A minibinder against a protein phosphatase 2A regulatory subunit

The starting design is a 79-residue minibinder that sets two helices against a largely helical stretch of a serine/threonine protein phosphatase 2A regulatory subunit.

Target sequence: MAYCVVQFLEKDPTLTEPVILSLLKFWPKVHSPKEVMFLNEFEEILDVIEPAEFQKVMVPLFRQLARCVSSPHFQVAERALYYWNNEYIMSLISDNAAVILPIMFPALYRNSKNHWNKTIHGLIYNALKLFMEINQRLFDECSQNFNRERDEESAKQNGKLTKWALIESKARENPQV

Starting design: SSSGPGGSGSRRLLNRMRETIKRRLLAAVAQLFAVWRLMDENDDSEDQELKRRYQRRYNRITRYIQLLIAELDAVNAAD

Co-folded model of the target and the binder:
């Protein structure tokens, strides 16, 4: 456990960026319930991070957090969503919302519609509400972009399925070359 | 500032010691995260000896990190 490292980083932030980047580098490549441990370490580091150091790593950090929100392991998604209950982390998010909101919105919005776990829905709703309160216009832009991209993806997939069904049907009727 | 052993030579030595310890600490942290990922990738393995080897390596690296932090604290206290 790296608690002593967190206490040190509070006193001397010169290792903050490389420690965070190393944690992201070695993050599990496939979804795993052990990602909760990595999320615990991130929150402990973020609790003492200076805003300038946060800005250096926020893009890759929140890309990883977005993947965690979409995890099939509800414990991982839940742990990631609890970051929104941390007042200091929320202040950092609020000050950098124009960068962070577009990264997080697809994962939050998609899982708000489709997640099977009631607790996860409540946590997602809280995160979306807080983002909307921070920047309503950007929230609406992210929502419009998401819906457009989803509709375009659905149209492409339906076209592919129809095409494959037709090919398969002709193959059954005429197995000759 | 307190009146410790002044002069650029002593401060340069302490700075070099501090930087060496920090480099070792970053390398050890990276090794810890690498072992953590290996433990996760092999969680479903039936090879229990492999799992025990990774756990022992994790524990050794954690202890080494704690020693490096204590060493860094001692250097900082001397400054």
């Amino acid at each position: 456990m790296a608690y002593c490292v967190v206490q040190f980083l509070e006193k001397d932030p010169t290792l903050t960026e490389p420690v965070i980047l190393s944690l992201l580098k070695f993050w599990p490549k496939v979804h795993s319930p052990k990602e909760v441990m990595f999320l615990n370490e991130f929150e402990e580091i973020l609790d003492v991070i200076e805003p300038a150091e946060f800005q250096k790593v926020m893009v890759p950090l929140f890309r990883q957090l977005a993947r965690c929100v979409s995890s099939p392991h509800f414990q991982v998604a839940e742990r990631a969503l609890y970051y929104w209950n941390n007042e200091y982390i929320m202040s950092l998010i609020s000050d950098n919302a124009a960068v962070i909101l577009p990264i997080m919105f697809p994962a939050l919005y998609r899982n708000s519609k489709n997640h099977w776990n009631k607790t996860i829905h409540g946590l997602i709703y809280n995160a979306l509400k807080l983002f909307m309160e921070i920047n309503q216009r950007l929230f609406d832009e992210c929502s419009q972009n998401f819906n457009r991209e989803r509709d375009e993806e659905s149209a492409k997939q339906n076209g592919k399925l129809t095409k494959w069904a037709l090919i398969e049907s002709k193959a059954r009727e005429n197995p000759q070359v | 500032s307190s009146s410790g052993p002044g002069g650029s030579g002593s401060r340069r030595l302490l700075n070099r010691m501090r930087e060496t310890i920090k480099r070792r600490l970053l390398a050890a942290v990276a090794q810890l995260f690498a072992v953590w990922r290996l433990m996760d990738e092999n969680d479903d393995s039936e090879d229990q000896e492999l799992k025990r080897r990774y756990q022992r390596r994790y524990n050794r690296i954690t202890r080494y990190i704690q020693l490096l932090i204590a060493e860094l604290d001692a250097v900082n206290a001397a400054d």

Helix 1 of the binder supplies most of the interface. At one end, its K22 forms a salt bridge with target D12 and a hydrogen bond to target T14, while its L25 and L26 rest on target L15. In the middle, binder A30, F33, A34 and R37 gather around target F26. Farther along, binder W36 lies against target M37, F38 and E41, and binder D40 and D43 meet target K34. From helix 2, binder L72 touches target F8.

All structures and binding outcomes here are computed predictions, not experimental measurements. Each variant changes the binder and is compared with the incumbent, the best design so far, from which it is made.

1. A30L with W36L brings no predicted departure from the incumbent's affinity. Binder residue 30 moves its contact from target F26 to S22, and the smaller L36 keeps target M37 but gives up F38 and E41. Helix 2 gains contacts with target C4 and V5. Gains and losses may cancel, and neither change is kept.

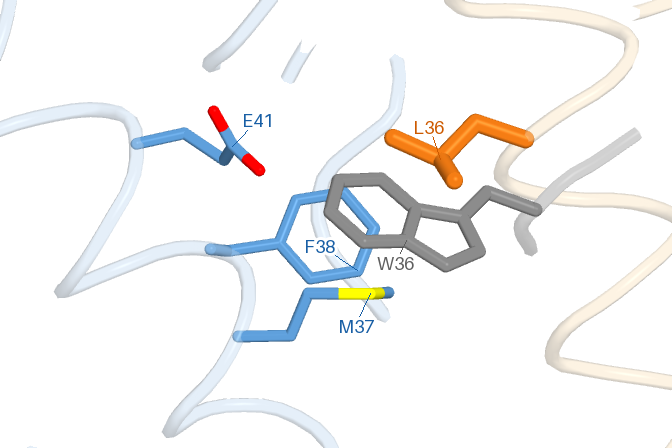
W36L beside target M37, F38 and E41, with the old side chain gray, the new one orange and target residues blue. These views use one predicted model apiece and draw its polar contacts as dashes; the text follows the consensus of the predictions, so the two can differ.

2. Once R37E and I69L are made, the binder is expected to grip more loosely than the incumbent. Binder R37 rests on target F26, whereas E37 only grazes F26 and F38. Binder L69 reaches target F8 and K11, but binder L72 leaves F8. Removing a positive charge near target K29 might seem helpful, yet any such benefit appears outweighed, and the pair is dropped.

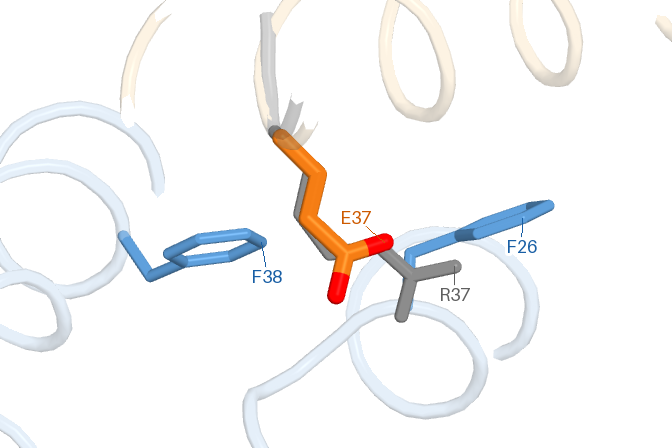
R37E near target F26 and F38, with the old binder laid onto the new pose.

3. The takeaway for K22E with L72A is that predicted binding deteriorates. The variant has no reliable placement, so only the old contacts offer clues. Glutamate would face the like charge of target D12 where lysine makes a salt bridge, and alanine would offer less surface to target F8. Either could be responsible, and both are discarded.

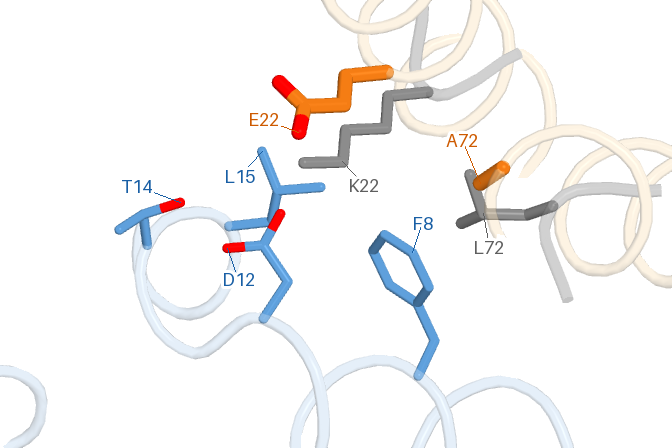
K22E and L72A with target F8, D12, T14 and L15.

4. For R37N with L72A, computed affinity declines from the incumbent's. Again the binder's placement is uncertain. Both changes shorten side chains that lie on aromatic rings, target F26 and F8 respectively, so lost packing is plausible, though the two effects cannot be separated.

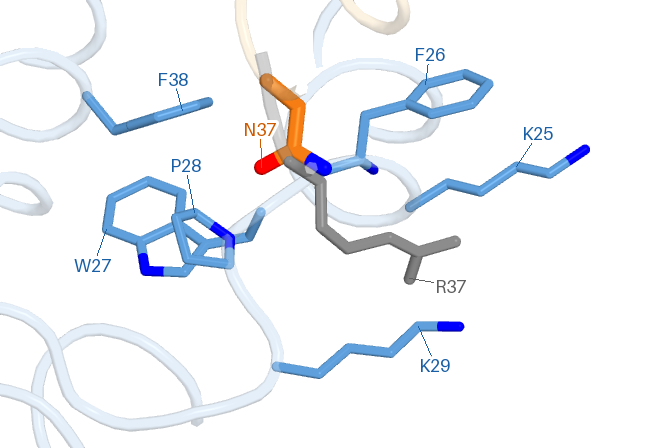
R37N with target K25, F26, W27, P28, K29 and F38.

5. With K22R, the binder is predicted to hold about as tightly as the incumbent. Arginine reproduces lysine's salt bridge to target D12, hydrogen bond to T14 and contact with L15. Either long, positive side chain seems to serve, and the starting design stays.

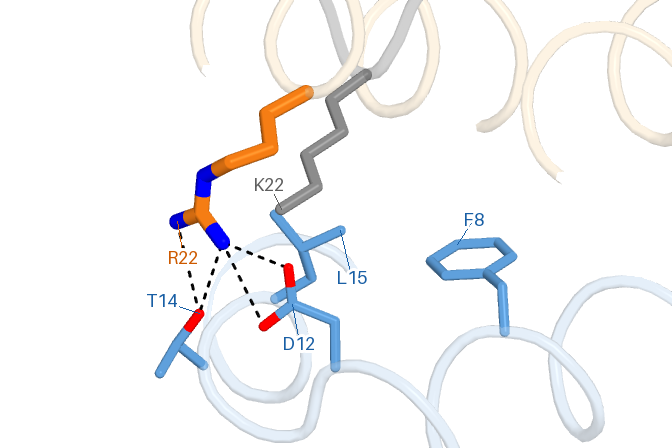
K22R with target F8, D12, T14 and L15.

6. For V29L, modelled binding holds steady. Binder V29 has no persistent partner, while the longer leucine reaches target F8 and V19. Neighbors on helix 1 also gain contacts, but binder L72 loses target F8. The packing may be redistributed more than strengthened, and valine is retained.

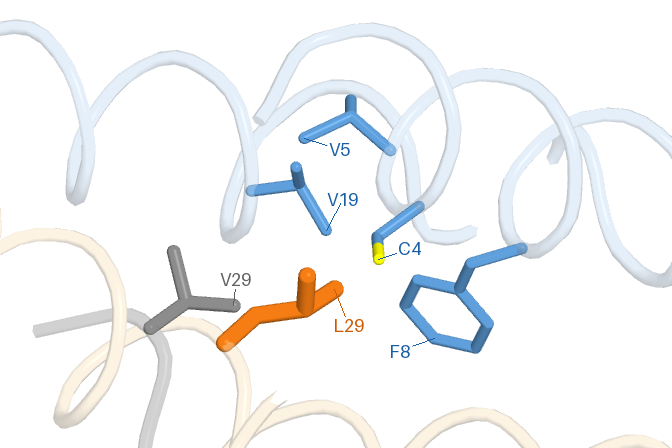
V29L with target C4, V5, F8 and V19.

7. L26Y brings a decline in predicted affinity. Binder L26 fits against target L15 and P18, and the tyrosine variant yields no trustworthy pose. A large ring with a polar tip may be hard to seat on this nonpolar patch of helix.

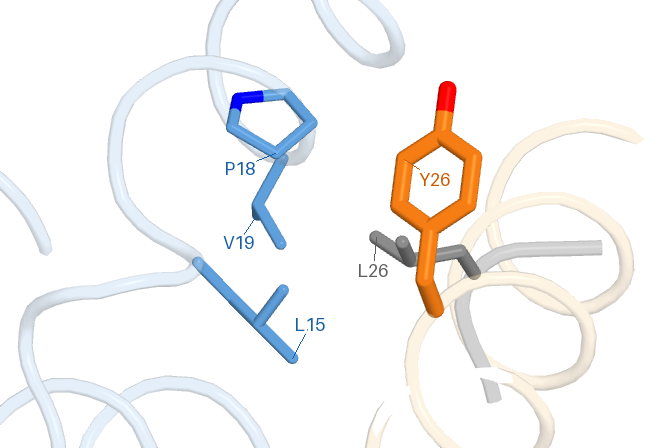
L26Y with target L15, P18 and V19.

8. Once L26V and A34I are made, the modelled grip is looser than the incumbent's. The shorter V26 keeps target P18 but no longer reaches L15, while binder I34 touches target F26 just as alanine does. Lost reach is a reasonable suspect, although the extra bulk at 34 is not tested separately. Neither change is kept.

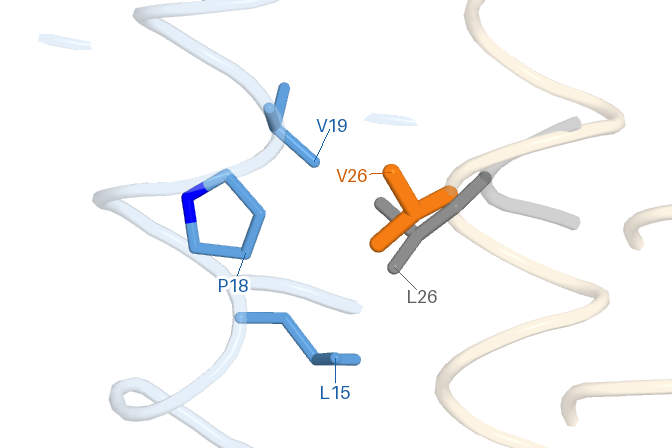
L26V with target L15, P18 and V19.

9. The takeaway for D40A is that predicted binding improves greatly. At the far end of helix 1, both aspartate and alanine lie against target K34, so the contacts alone do not explain the gain. One inference is that a carboxylate pays too much for shedding water here, even beside a lysine, whereas a methyl group fits easily and also favors the helix. This variant becomes the incumbent.

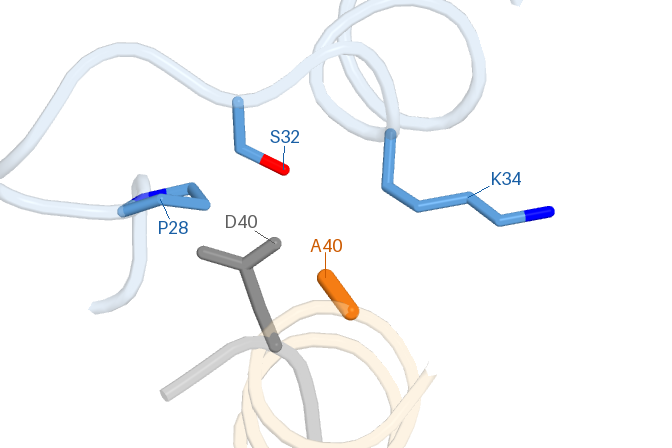
D40A with target P28, S32 and K34.

10. For I69Y, computed affinity falls below the new incumbent's. In that design, I69 on helix 2 sits against target C4 and F8. Tyrosine meets target F8 and K11 instead, and the salt bridge from binder D73 to target K11 disappears. The ring may disturb that pairing, and isoleucine stays.

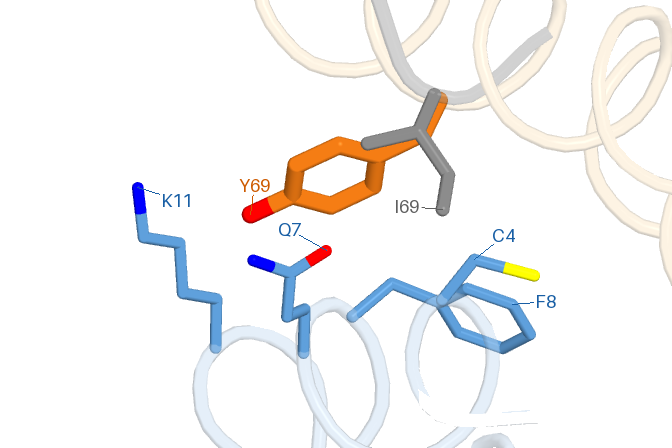
I69Y with target C4, Q7, F8 and K11.

11. With F33T, the binder is expected to hold the target more loosely. Binder F33 spans target V19, S22, L23 and F26 at the center of the interface. Threonine keeps target L23 and F26 and touches M1, but loses V19 and S22. A small polar side chain probably underfills this mostly nonpolar site, and the change is dropped.

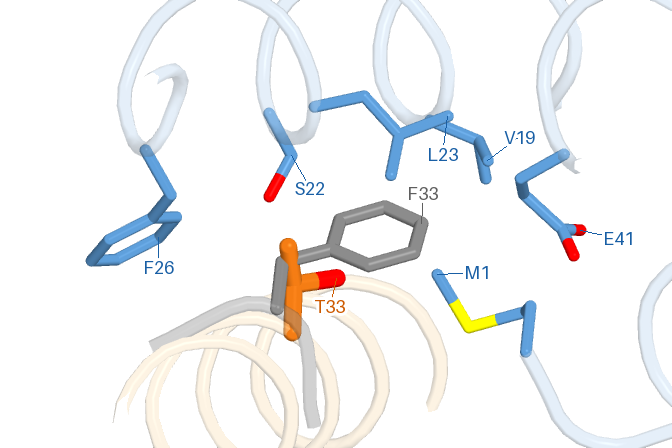
F33T with target M1, V19, S22, L23, F26 and E41.

12. W36M gives an improvement in predicted affinity over the incumbent. Tryptophan spreads across target M1, L23, M37, F38 and E41, while methionine touches only M37 and F38. Elsewhere, binder L26, F33 and I69 gain target F8, V5 and Q7 respectively. A slim, flexible side chain may let both helices settle more comfortably. W36M is carried forward with D40A.

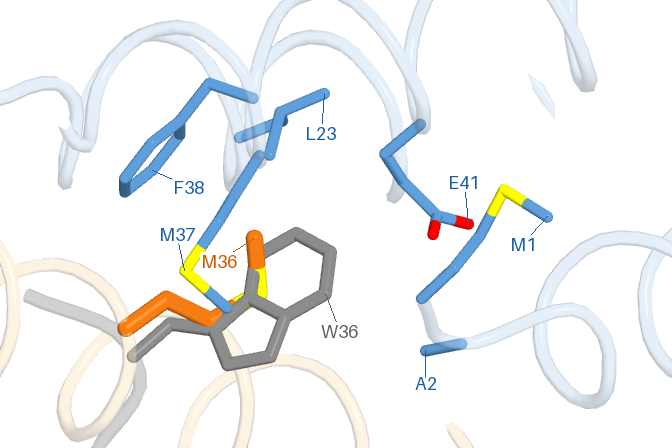
W36M with target M1, A2, L23, M37, F38 and E41.

13. After L25I, computed binding holds steady. In the incumbent, binder L25 now leans on target F8, and isoleucine does the same. Although binder V29 loses some packing, the two equally sized hydrophobic residues seem interchangeable here. The incumbent stands.

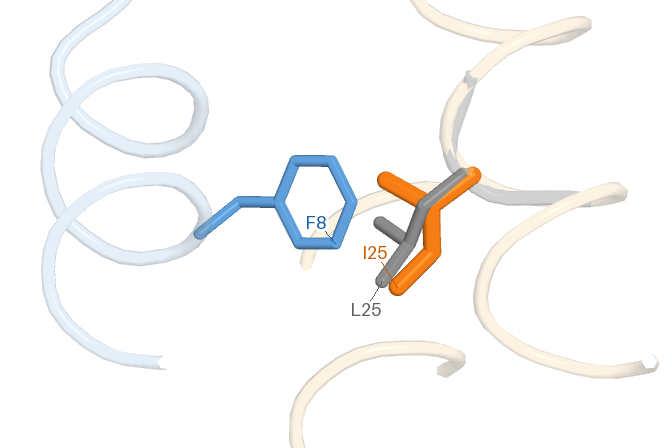
L25I with target F8.

14. M36I brings a steep decline in predicted affinity. Methionine nestles against target M37 and F38, but isoleucine only brushes them, and binder K22, L26 and V29 each lose a contact. Branching next to the backbone may leave it unable to follow this surface, so hydrophobicity alone appears insufficient. Methionine stays.

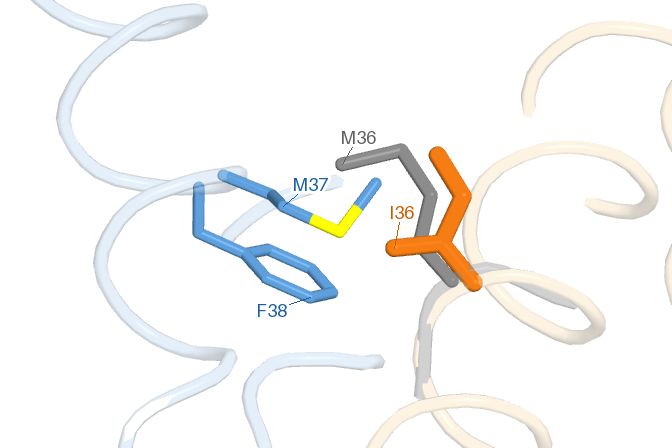
M36I with target M37 and F38.

15. Once A40E is made, the binder is predicted to grip far more loosely. In the incumbent, A40 tucks against target P28 and K34 and makes a backbone hydrogen bond to target S32. Glutamate touches target K34 and F38 but loses P28 and S32. As with aspartate, a larger acidic group seems to prevent a close fit against this target loop. Alanine stays.

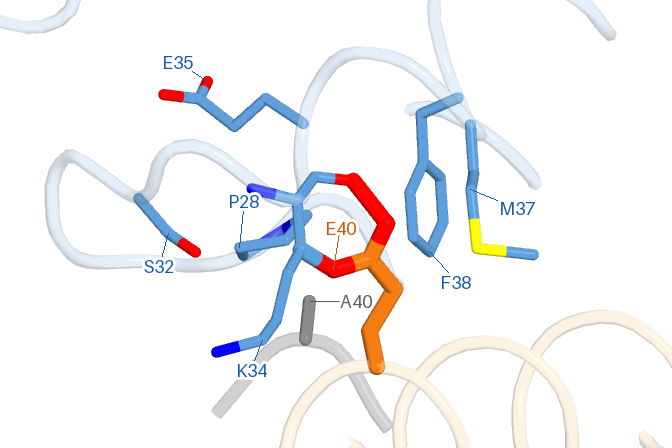
A40E with target P28, S32, K34, E35, M37 and F38.

16. The takeaway for K22R with L25F is that modelled binding improves. Binder R22 preserves the salt bridge to target D12 and adds a hydrogen bond to T14. Where binder L25 touches only target F8, phenylalanine covers V5, F8, L15 and V19. K22R alone is neutral in variant 5, which points to the ring's broader nonpolar packing, although that comparison uses an earlier background. Both changes enter the incumbent.

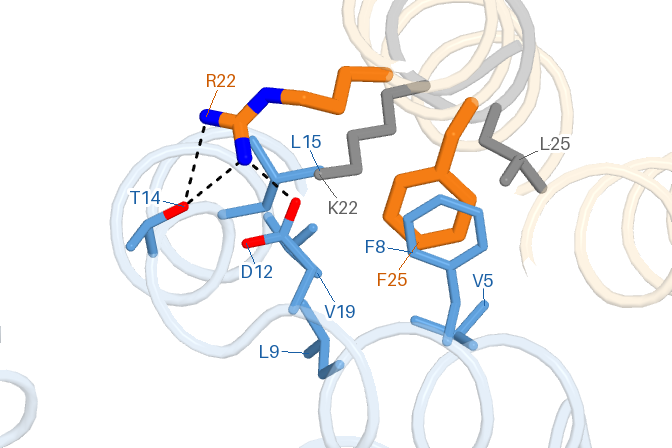
K22R and L25F with target V5, F8, L9, D12, T14, L15 and V19.

17. For R37K with E41R, predicted affinity stays level with the incumbent's. Lysine keeps the contact with target F26 but lacks arginine's contact with P28 and hydrogen bond to the backbone of target K25. Binder E41 only skims the target loop, and R41 finds no lasting partner. The contact with target F26 may be the one that matters most. Neither change is adopted.

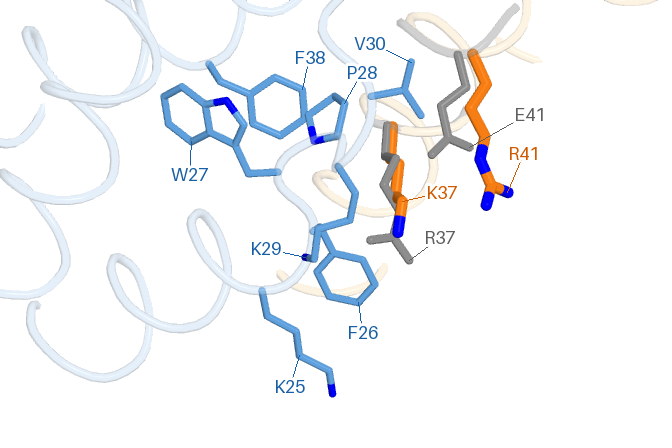
R37K and E41R with target K25, F26, W27, P28, K29, V30 and F38.

18. With F25K, the expected grip is far looser than the incumbent's. Lysine retains target F8 but gives up V5, L15 and V19, and binder I21 also loses its contact with the target. A charged, narrow side chain is probably a poor substitute for a ring on this hydrophobic patch. Phenylalanine stays.

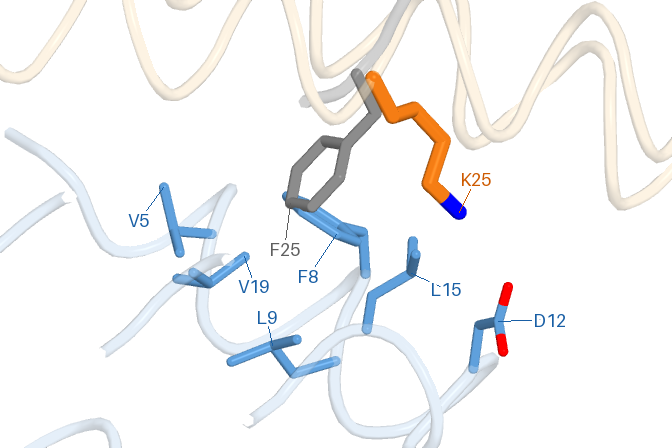
F25K with target V5, F8, L9, D12, L15 and V19.

The best design overall is variant 16, which carries K22R, L25F, W36M and D40A. It is predicted to bind far better than the start, and its interface is modelled with confidence.

Final design: SSSGPGGSGSRRLLNRMRETIRRRFLAAVAQLFAVMRLMAENDDSEDQELKRRYQRRYNRITRYIQLLIAELDAVNAAD

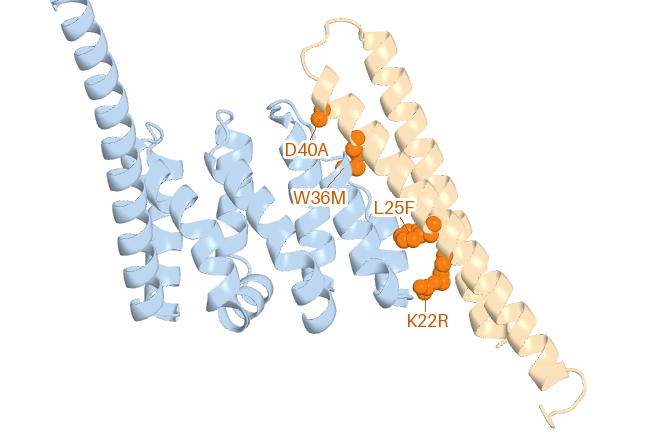
The final complex, with the target pale blue, the binder pale orange and the side chains that differ from the start as orange spheres.

The predictions favor a binder that lays a hydrophobic helix face along this target, with salt bridges at either end: lysine or arginine at binder position 22 for target D12, and binder D43 for target K34. Between them, phenylalanine is favored at binder position 25, over target V5, F8, L15 and V19, and at position 33, over target V19, S22, L23 and F26. Leucine suits binder position 26, flexible methionine suits 36, and small, uncharged alanine suits 40. Arginine or lysine at binder position 37 maintains contact with target F26. On helix 2, binder I69 covers target C4 and F8 while leaving room for binder D73 to pair with target K11.

The predictions weigh most heavily against an acid at binder position 40, lysine at 25 and isoleucine at 36. They also disfavor threonine at 33 and tyrosine at 26 or 69. Removing the positive charge at 22 or 37, or shortening 26 or 72, looks unfavorable too, though that evidence comes only from paired changes.